# Reshaping a nanobody against gamma-glutamylcyclotransferase

The target is a gamma-glutamylcyclotransferase from Lachnospiraceae.

Target sequence: MIHRREIIMKLYVAYGSNLDKEQMKYRCPSARPVQSGYLDNWQLIYRGSKTGAYASIRYKKGCRVPVGLWEITKHDERFLDRYEGYPIFYQKKNIFVHLGDGSRVKAMVYIMRSDASPGTPSKQYLRTILRGYADFGLDESYLIRSILQSQQETGKERE

Starting nanobody, numbered sequentially: EVQLVESGGGLVQTGGSLRLSCTASGSISSFGRMGWYRQVPGTQYELVAGIFSGGITLYEDSVKGRFTISRDNAKNTLYLQMNSLKPEDTGMYYCAGRSSPTAPLSWGQGTQVTVSS

Modelled complex:
């Protein structure tokens, strides 16, 4: 009988394209989806390019962001760090995720640095995020509101 | 498929300067963001400088004020100007980018920078 080695797993919060379970399988083949939840007092935003912006979050009292939780290995985290451009494009934080049973868990999240300019997401990017919303059973109304808000913020930038 | 090729590495004394170039086989204007990574053998890759397509630049704290990233879309070239070089800056430098938030990260093969004391 071959002894199994214990794999140390870390909780990771996805709110963007890493919600898409099929895509995440290729990026992080050891990652396992756990469940959905919310980030209370955070707002889904888009930054870094005017028309192909990247998803991020910012603190905003009274808002919330639906999320998917992943268990990831150290190898998975190293890939995500390179892919996301940590620590230059994104920074890491530990954040509370509120679960449907009323409990909360602390997990790692990537947040874009605040000096990136507002933008709107592309259609192709949104299709990936929408698949992830379906994969985790997330409320799409939050995604629609975030898109509408991104258009308003990009319009203010042009003024 | 866009290929990235780095050049401009070499041996330089502490306090010296080098300019790295990264030439793409296709248009870099489609990359939403690009950056320069470095690695000392046996360590993790470290992103030291990044640039968004809109021109905003970001730097790792240890190189801020010494390194300058820039891009020339007409020449399909990304640059890293490295001034006031230190032995700690020694490593293999890679140009990298991705064309969209969901695209895989494209890497070059790297160029060696060696800073002697």
């Amino acid at each position: 009988m071959i002894h199994r080695r214990e794999i140390i797993m870390k909780l990771y919060v996805a709110y963007g394209s890493n919600l898409d379970k099929e895509q995440m399988k290729y990026r992080c083949p050891s990652a396992r989806p756990v469940q959905s939840g919310y980030l209370d007092n955070w707002q889904l935003i888009y930054r870094g390019s005017k028309t192909g912006a990247y998803a991020s979050i910012r603190y905003k009292k009274g808002c919330r962001v639906p999320v998917g939780l992943w268990e990831i290995t150290k190898h998975d985290e190293r890939f995500l760090d390179r892919y996301e451009g940590y620590p230059i494009f994104y920074q890491k934080k530990n954040i509370f995720v509120h679960l449907g049973d009323g409990s909360r868990v602390k997990a790692m999240v990537y947040i874009m640095r605040s000096d990136a300019s507002p933008g709107t997401p592309s259609k192709q990017y949104l299709r990936t995020i929408l698949r992830g919303y379906a994969d985790f059973g997330l409320d799409e109304s939050y995604l629609i509101r975030s898109i509408l808000q991104s258009q308003q913020e990009t319009g203010k930038e042009r003024e | 498929e866009v290929q990235l090729v780095e050049s401009g590495g070499g041996l330089v004394q502490t306090g010296g300067s080098l300019r790295l170039s990264c030439t793409a086989s296709g248009s870099i204007s489609s990359f939403g963001r690009m950056g320069w990574y470095r690695q000392v053998p046996g360590t993790q890759y470290e992103l030291v400088a990044g640039i968004f397509s809109g021109g905003i630049t970001l730097y790792e704290d240890s190189v801020k004020g010494r390194f300058t990233i820039s891009r020339d879309n007409a020449k399909n070239t990304l640059y890293l100007q490295m001034n006031s070089l230190k032995p700690e800056d020694t490593g293999m430098y890679y140009c990298a980018g991705r064309s969209s938030p969901t695209a895989p990260l494209s890497w070059g093969q790297g160029t060696q920078v060696t800073v002697s004391s």

However plausible they look, all structures and binding effects here are predictions, not measurements.

## 1. L58->G and S100->G

Problem: The binder's L58, in CDR2, rests against target I88 and F89, while S100, in CDR3, grazes target Y54. With glycine at both, would the binder hold on more firmly?

Solution: Yes, far more firmly, the prediction says, and this becomes the working design. The glycines hardly touch the target, but target R113 now meets binder F52, hydrogen-bonds to binder T57's backbone and escapes the like charge of binder K64. Removing leucine may make room for this, though neither swap is tested alone.

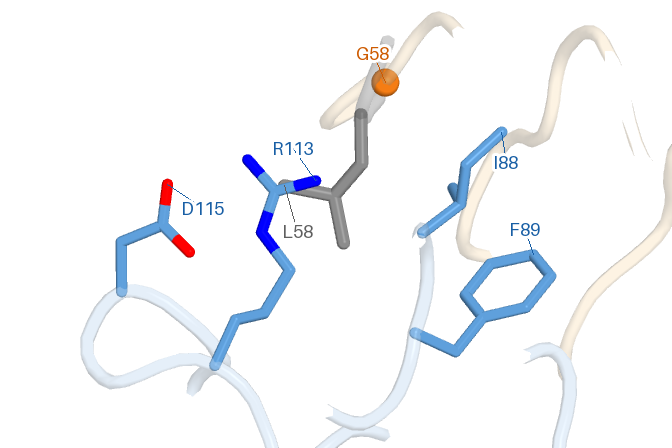
L58->G, with the old side chain gray, the new residue orange, and target I88, F89, R113 and D115 blue. Each close-up shows one of several predicted models, with close polar atoms joined by dashes; only those that persist from model to model count as bonds in the text.

## 2. L105->W

Problem: CDR3's L105 brushes target R82 and Y83. If the working design acquires tryptophan here, which way does binding move?

Solution: Downward, as modelled. W105 lies against target F89 and hydrogen-bonds to target Y83's backbone, while binder R33 loses its own bond to that backbone. In this setting, the trade apparently does not pay.

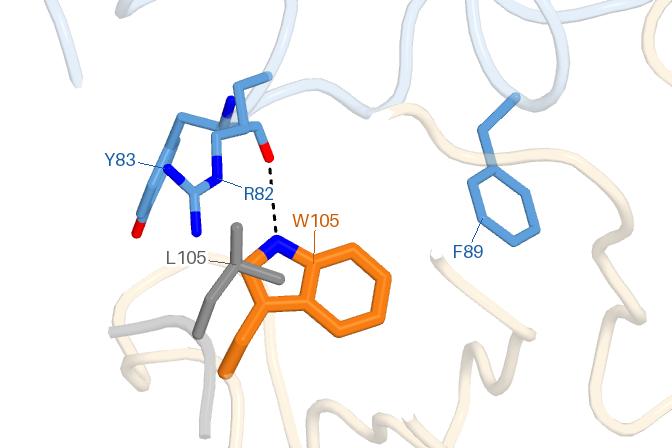
L105->W beside target R82, Y83 and F89.

## 3. G32->S and G50->P

Problem: CDR1's G32 grazes target G48 and Y54, and CDR2's G50 grazes target I88 and F89. Do these swaps improve affinity?

Solution: No, predicted affinity drops sharply, and the candidate finds no reliable pose. Proline may distort the backbone at position 50, but its effect cannot be separated from serine's.

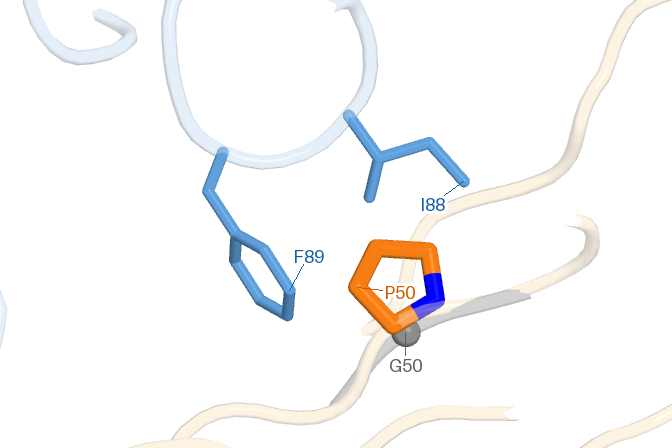
G50->P overlaid on the earlier pose, with target I88 and F89.

## 4. F52->M, R98->I and A103->I

Problem: CDR2's F52 nestles among target G48, F89, M112, R113 and A116. In CDR3, R98 presses on target Y83, hydrogen-bonding to its side chain and backbone, and A103's backbone bonds to it too. Swapping all three: gain, loss or wash?

Solution: A large predicted loss, with no convincing placement. Isoleucine's side chain cannot hydrogen-bond as arginine's does, which is one possible cause.

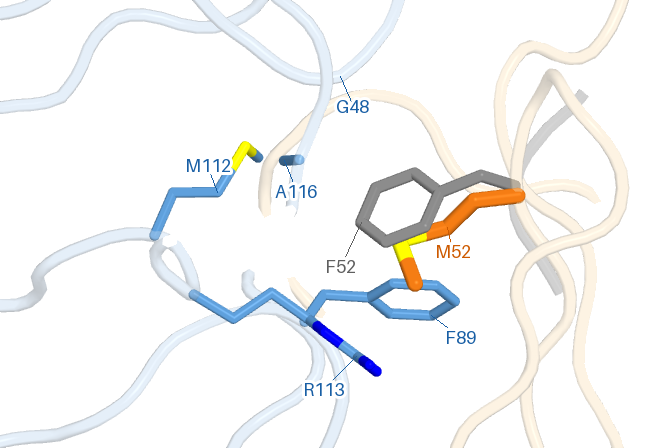
F52->M overlaid on the earlier pose, with target G48, F89, M112, R113 and A116.

## 5. R33->K and P101->V

Problem: CDR1's R33 lies against target Y54 and F89 and bonds to the backbones of Y83 and E84. CDR3's P101 contacts target Y54 and Y125, its backbone bonding to Y83. Where does this candidate stand against the working design?

Solution: Far behind in predicted binding, with its pose uncertain. Lysine keeps the charge but lacks arginine's flat, bond-rich tip, and valine lacks proline's rigidity. Either could matter.

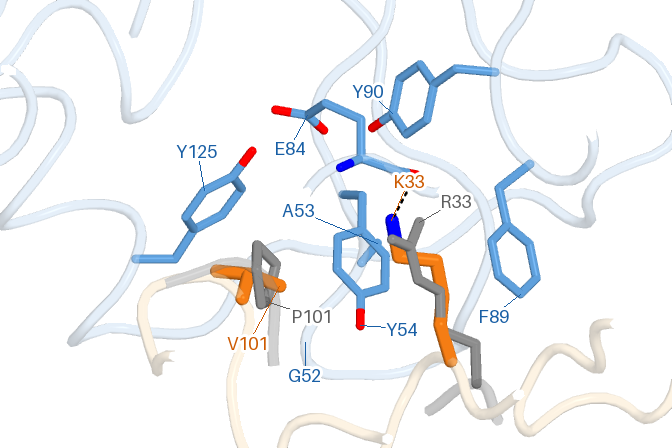
R33->K and P101->V near target Y54, E84, F89 and Y125.

## 6. R98->F and A103->V

Problem: CDR3's R98 and A103 both hydrogen-bond to target Y83. Would these hydrophobic replacements grip more firmly?

Solution: No, the modelled grip is much weaker. F98 meets target F89 and bonds through its backbone to target Y54, while V103 only skims target R27 and Y83. Binder R33 also loses its Y83 bond, so stripping that tyrosine of polar partners is a likely cost.

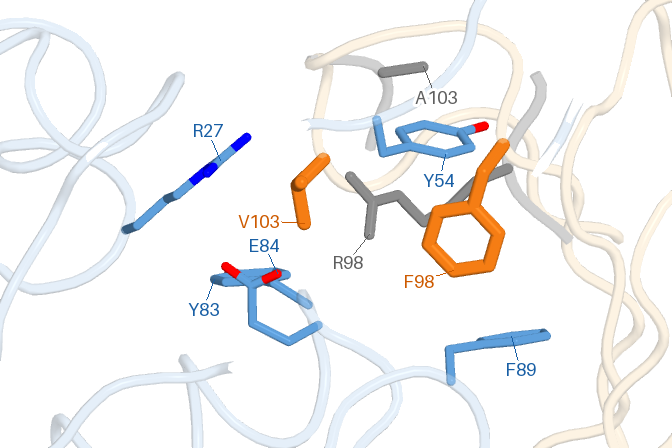
R98->F and A103->V near target R27, Y54, Y83 and F89.

## 7. A103->F

Problem: The binder's A103 bonds to target Y83 through its backbone. With phenylalanine here as the only swap, where does binding go?

Solution: Down, the prediction says. F103 only brushes target Y83 and Q124, and the bond disappears. The ring seems to offer little in return.

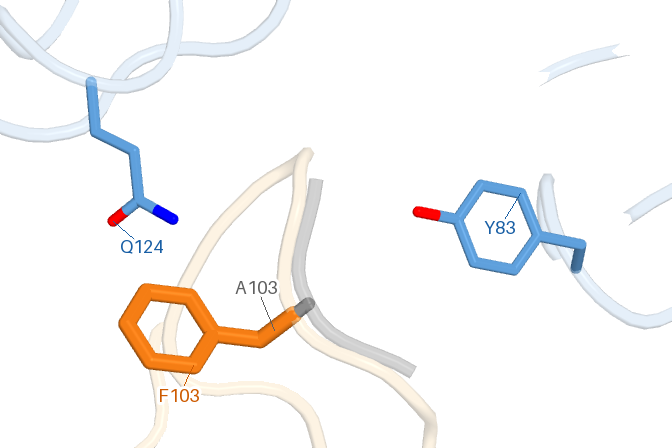
A103->F beside target Y83 and Q124.

## 8. T57->I, T102->E and L105->F

Problem: In CDR2, T57's backbone bonds to target R113. In CDR3, T102 rests on target Y125 and T128, and L105 grazes target R82 and Y83. Does this trio improve affinity?

Solution: No, computed affinity falls steeply. With no dependable pose, contacts cannot say which swap is responsible.

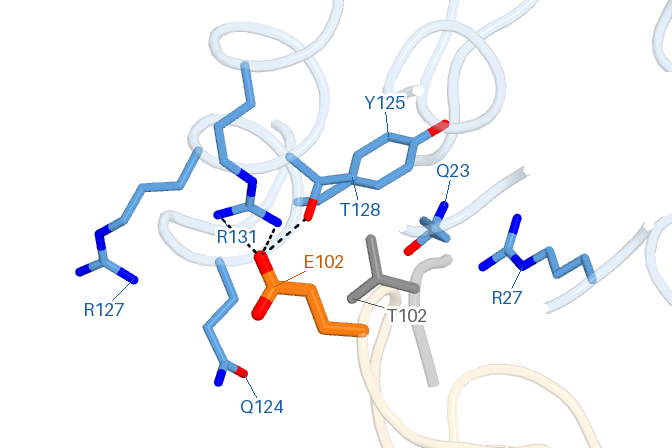
T102->E near target R27, Q124, Y125 and T128.

## 9. G32->N

Problem: CDR1's G32 has no side chain and scarcely reaches target G48 and Y54. Asparagine here: gain, loss or wash?

Solution: A large predicted gain, and N32 joins the working design. It fits against target S49 and Y54, hydrogen-bonding to Y54 and the backbone of G52. An amide can both donate and accept hydrogen bonds, which probably suits this underused polar patch.

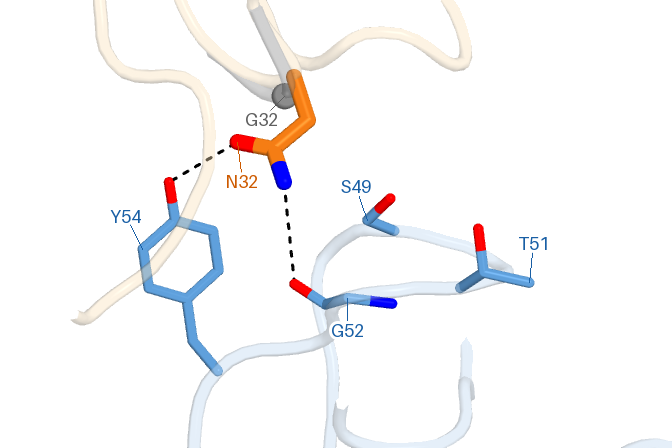
G32->N among target S49, T51, G52 and Y54.

## 10. T102->E, A103->F and L105->W

Problem: In CDR3, T102 contacts target Y125 and T128, A103's backbone bonds to target Y83, and L105 skims target R82 and Y83. Where does the triple swap stand?

Solution: Ahead in predicted binding, so all three carry forward. E102 hydrogen-bonds to target S122 and lies against Q124 and Y125. W105 contacts target Y83 and F89, taking over binder R33's bond to the Y83 backbone, while F103 makes little contact. Binder R33 now reaches target Y90, and binder R98 and G100 engage target Y54.

W105 and F103 each fared worse alone. E102, the newly present N32 or a joint shift of the loop could explain the reversal.

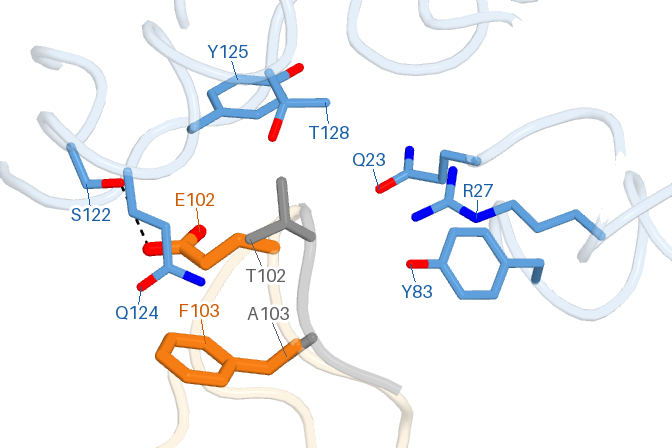
T102->E and A103->F near target Y83, S122, Q124 and Y125.

## 11. T57->D, S99->A and P104->S

Problem: The binder's T57 bonds through its backbone to target R113. In CDR3, S99 grazes target Y54 and P104 has no lasting contact. Would these swaps tighten the hold?

Solution: No, the predicted hold is about the same, and the working design stays. D57 keeps the backbone bond, A99 still grazes Y54 and S104 remains free, suggesting these side chains contribute little.

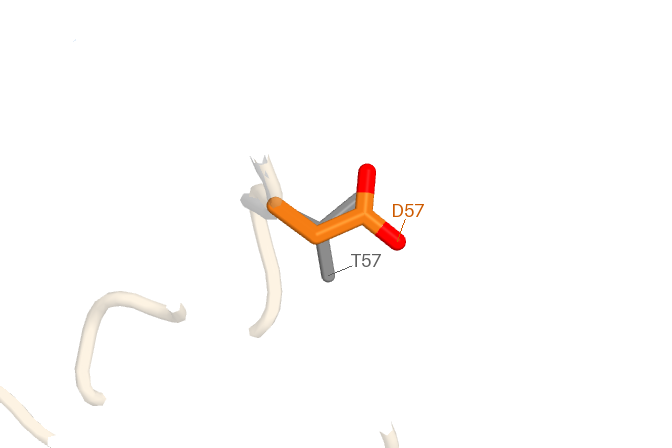
T57->D, with no target residue near enough to draw.

## 12. P104->S

Problem: CDR3's P104 has no steady target partner. If serine alone replaces it, which way does binding move?

Solution: Probably nowhere: the prediction is flat, and proline stays. S104 just brushes target Y83, and the loop appears not to need proline's stiffness here.

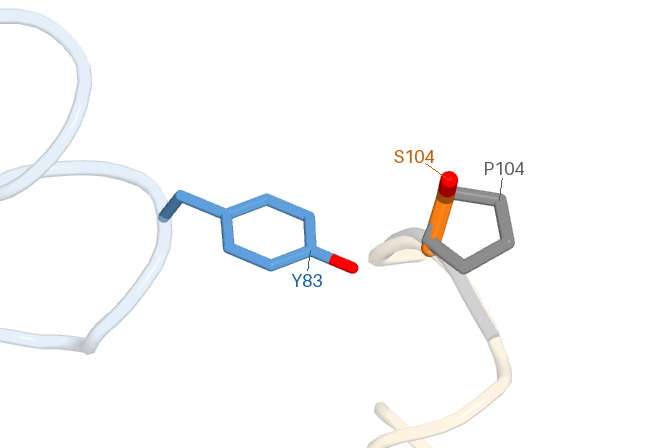
P104->S beside target Y83.

## 13. F52->Y and G100->R

Problem: CDR2's F52 sits among target G48, F89, M112, R113 and A116, while CDR3's G100 bonds through its backbone to target Y54. Do larger residues improve affinity?

Solution: No, predicted affinity drops a long way. Y52 touches target F89 and S114 and bonds to F89's backbone. R100 meets target G52 and S122 but gives up the Y54 bond, and binder N32 loses its bonds to target G52 and Y54. Arginine may crowd that patch, though tyrosine could share the blame.

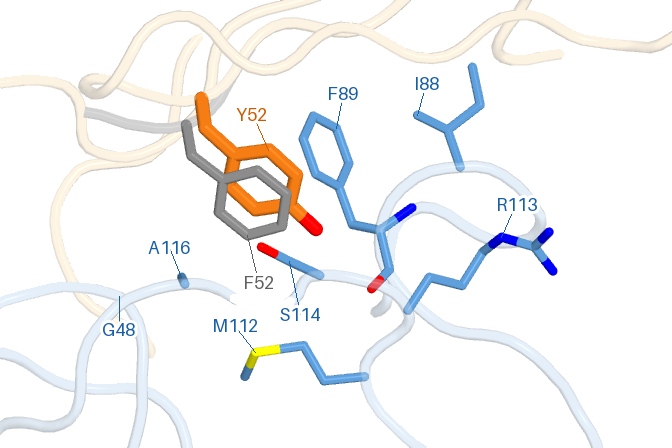
F52->Y near target G48, F89, M112 and S114.

## 14. R33->G, P101->F and E102->S

Problem: Binder R33 contacts target Y54, F89, Y90 and the E84 backbone. Binder P101 meets target A53, Y54, Y83 and Y125, and its neighbour E102 engages target S122, Q124 and Y125. Replacing all three: gain, loss or wash?

Solution: A heavy computed loss, leaving no trustworthy pose. Changing so many well-connected residues probably dismantles the centre of the interface.

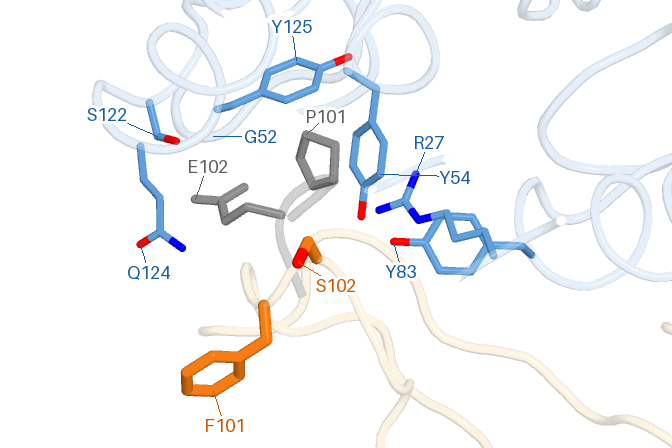
P101->F and E102->S overlaid on the earlier pose, with target Y54, Y83, S122 and Y125.

## 15. T57->G, G58->Y and G100->E

Problem: The backbones of binder T57 and G100 bond to target R113 and Y54 respectively, and binder G58 skims target I88 and R113. Where does this candidate land?

Solution: Far behind the working design in predicted binding. Y58 lies against target R113 and bonds to D115, and E100 touches target G52. However, both backbone bonds vanish, binder N32 leaves Y54 and binder F52 leaves R113. The glycines may provide space their neighbours need.

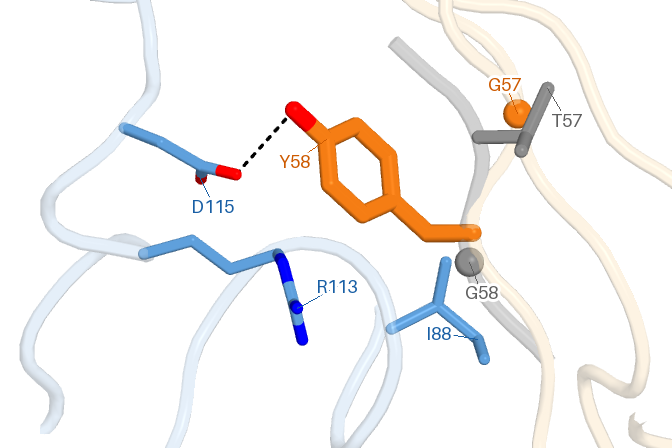
G58->Y and T57->G near target I88, R113 and D115.

## 16. F52->A, T57->D and P104->S

Problem: Binder F52 contacts target G48, F89, M112, R113 and A116. Binder T57's backbone bonds to that same R113, and binder P104 has no regular partner. Would these swaps give a firmer hold?

Solution: No, the modelled hold is about as firm, and the working design stays. A52 only grazes target F89, D57 loses contact and S104 brushes target Y83. Binder R33 also lets go of target E84 and Y90. The contacts do not explain why this costs so little.

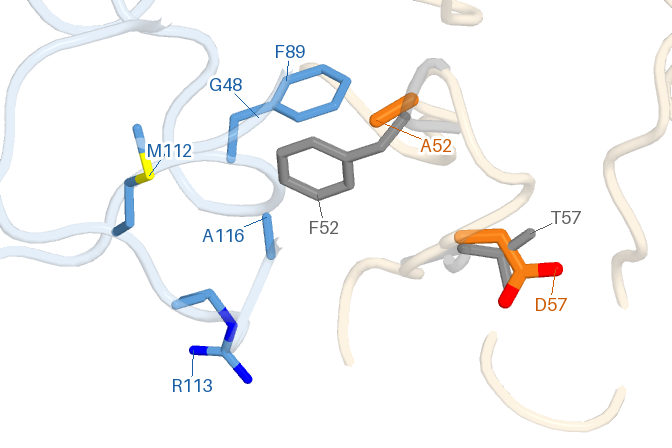
F52->A and T57->D near target G48, F89, M112, R113 and A116.

## What this target wants

The best design is candidate 10, predicted to bind far better than the start. It carries G32->N, L58->G, S100->G, T102->E, A103->F and L105->W.

Final sequence: EVQLVESGGGLVQTGGSLRLSCTASGSISSFNRMGWYRQVPGTQYELVAGIFSGGITGYEDSVKGRFTISRDNAKNTLYLQMNSLKPEDTGMYYCAGRSGPEFPWSWGQGTQVTVSS

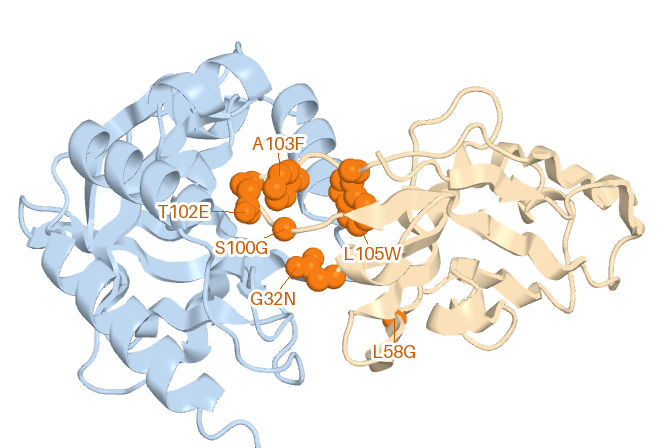
The final complex, with the target pale blue, the binder pale orange and side chains that differ from the start as orange spheres.

The predictions favor a binder that surrounds target Y54, Y83 and F89 with both close packing and hydrogen bonds. The clearest preference is a small amide, asparagine, at binder position 32. They also favor keeping the binder's arginines at 33 and 98, proline at 101 and glycines at 58 and 100, although that evidence comes from combined swaps. Binder E102, F103 and W105 are favored as a set, with N32 present. Framework residues Y37, Y45 and W107 meet target R82, and framework L47 meets target I88 and F89, but none is varied.

Binder positions 57, 99 and 104 tolerate some small replacements, and even the well-packed F52 can shrink to alanine in one combination. The predictions argue against hydrophobic replacements for R98, bulk at 58 or 100, adding F103 or W105 in isolation and, more tentatively, proline at 50.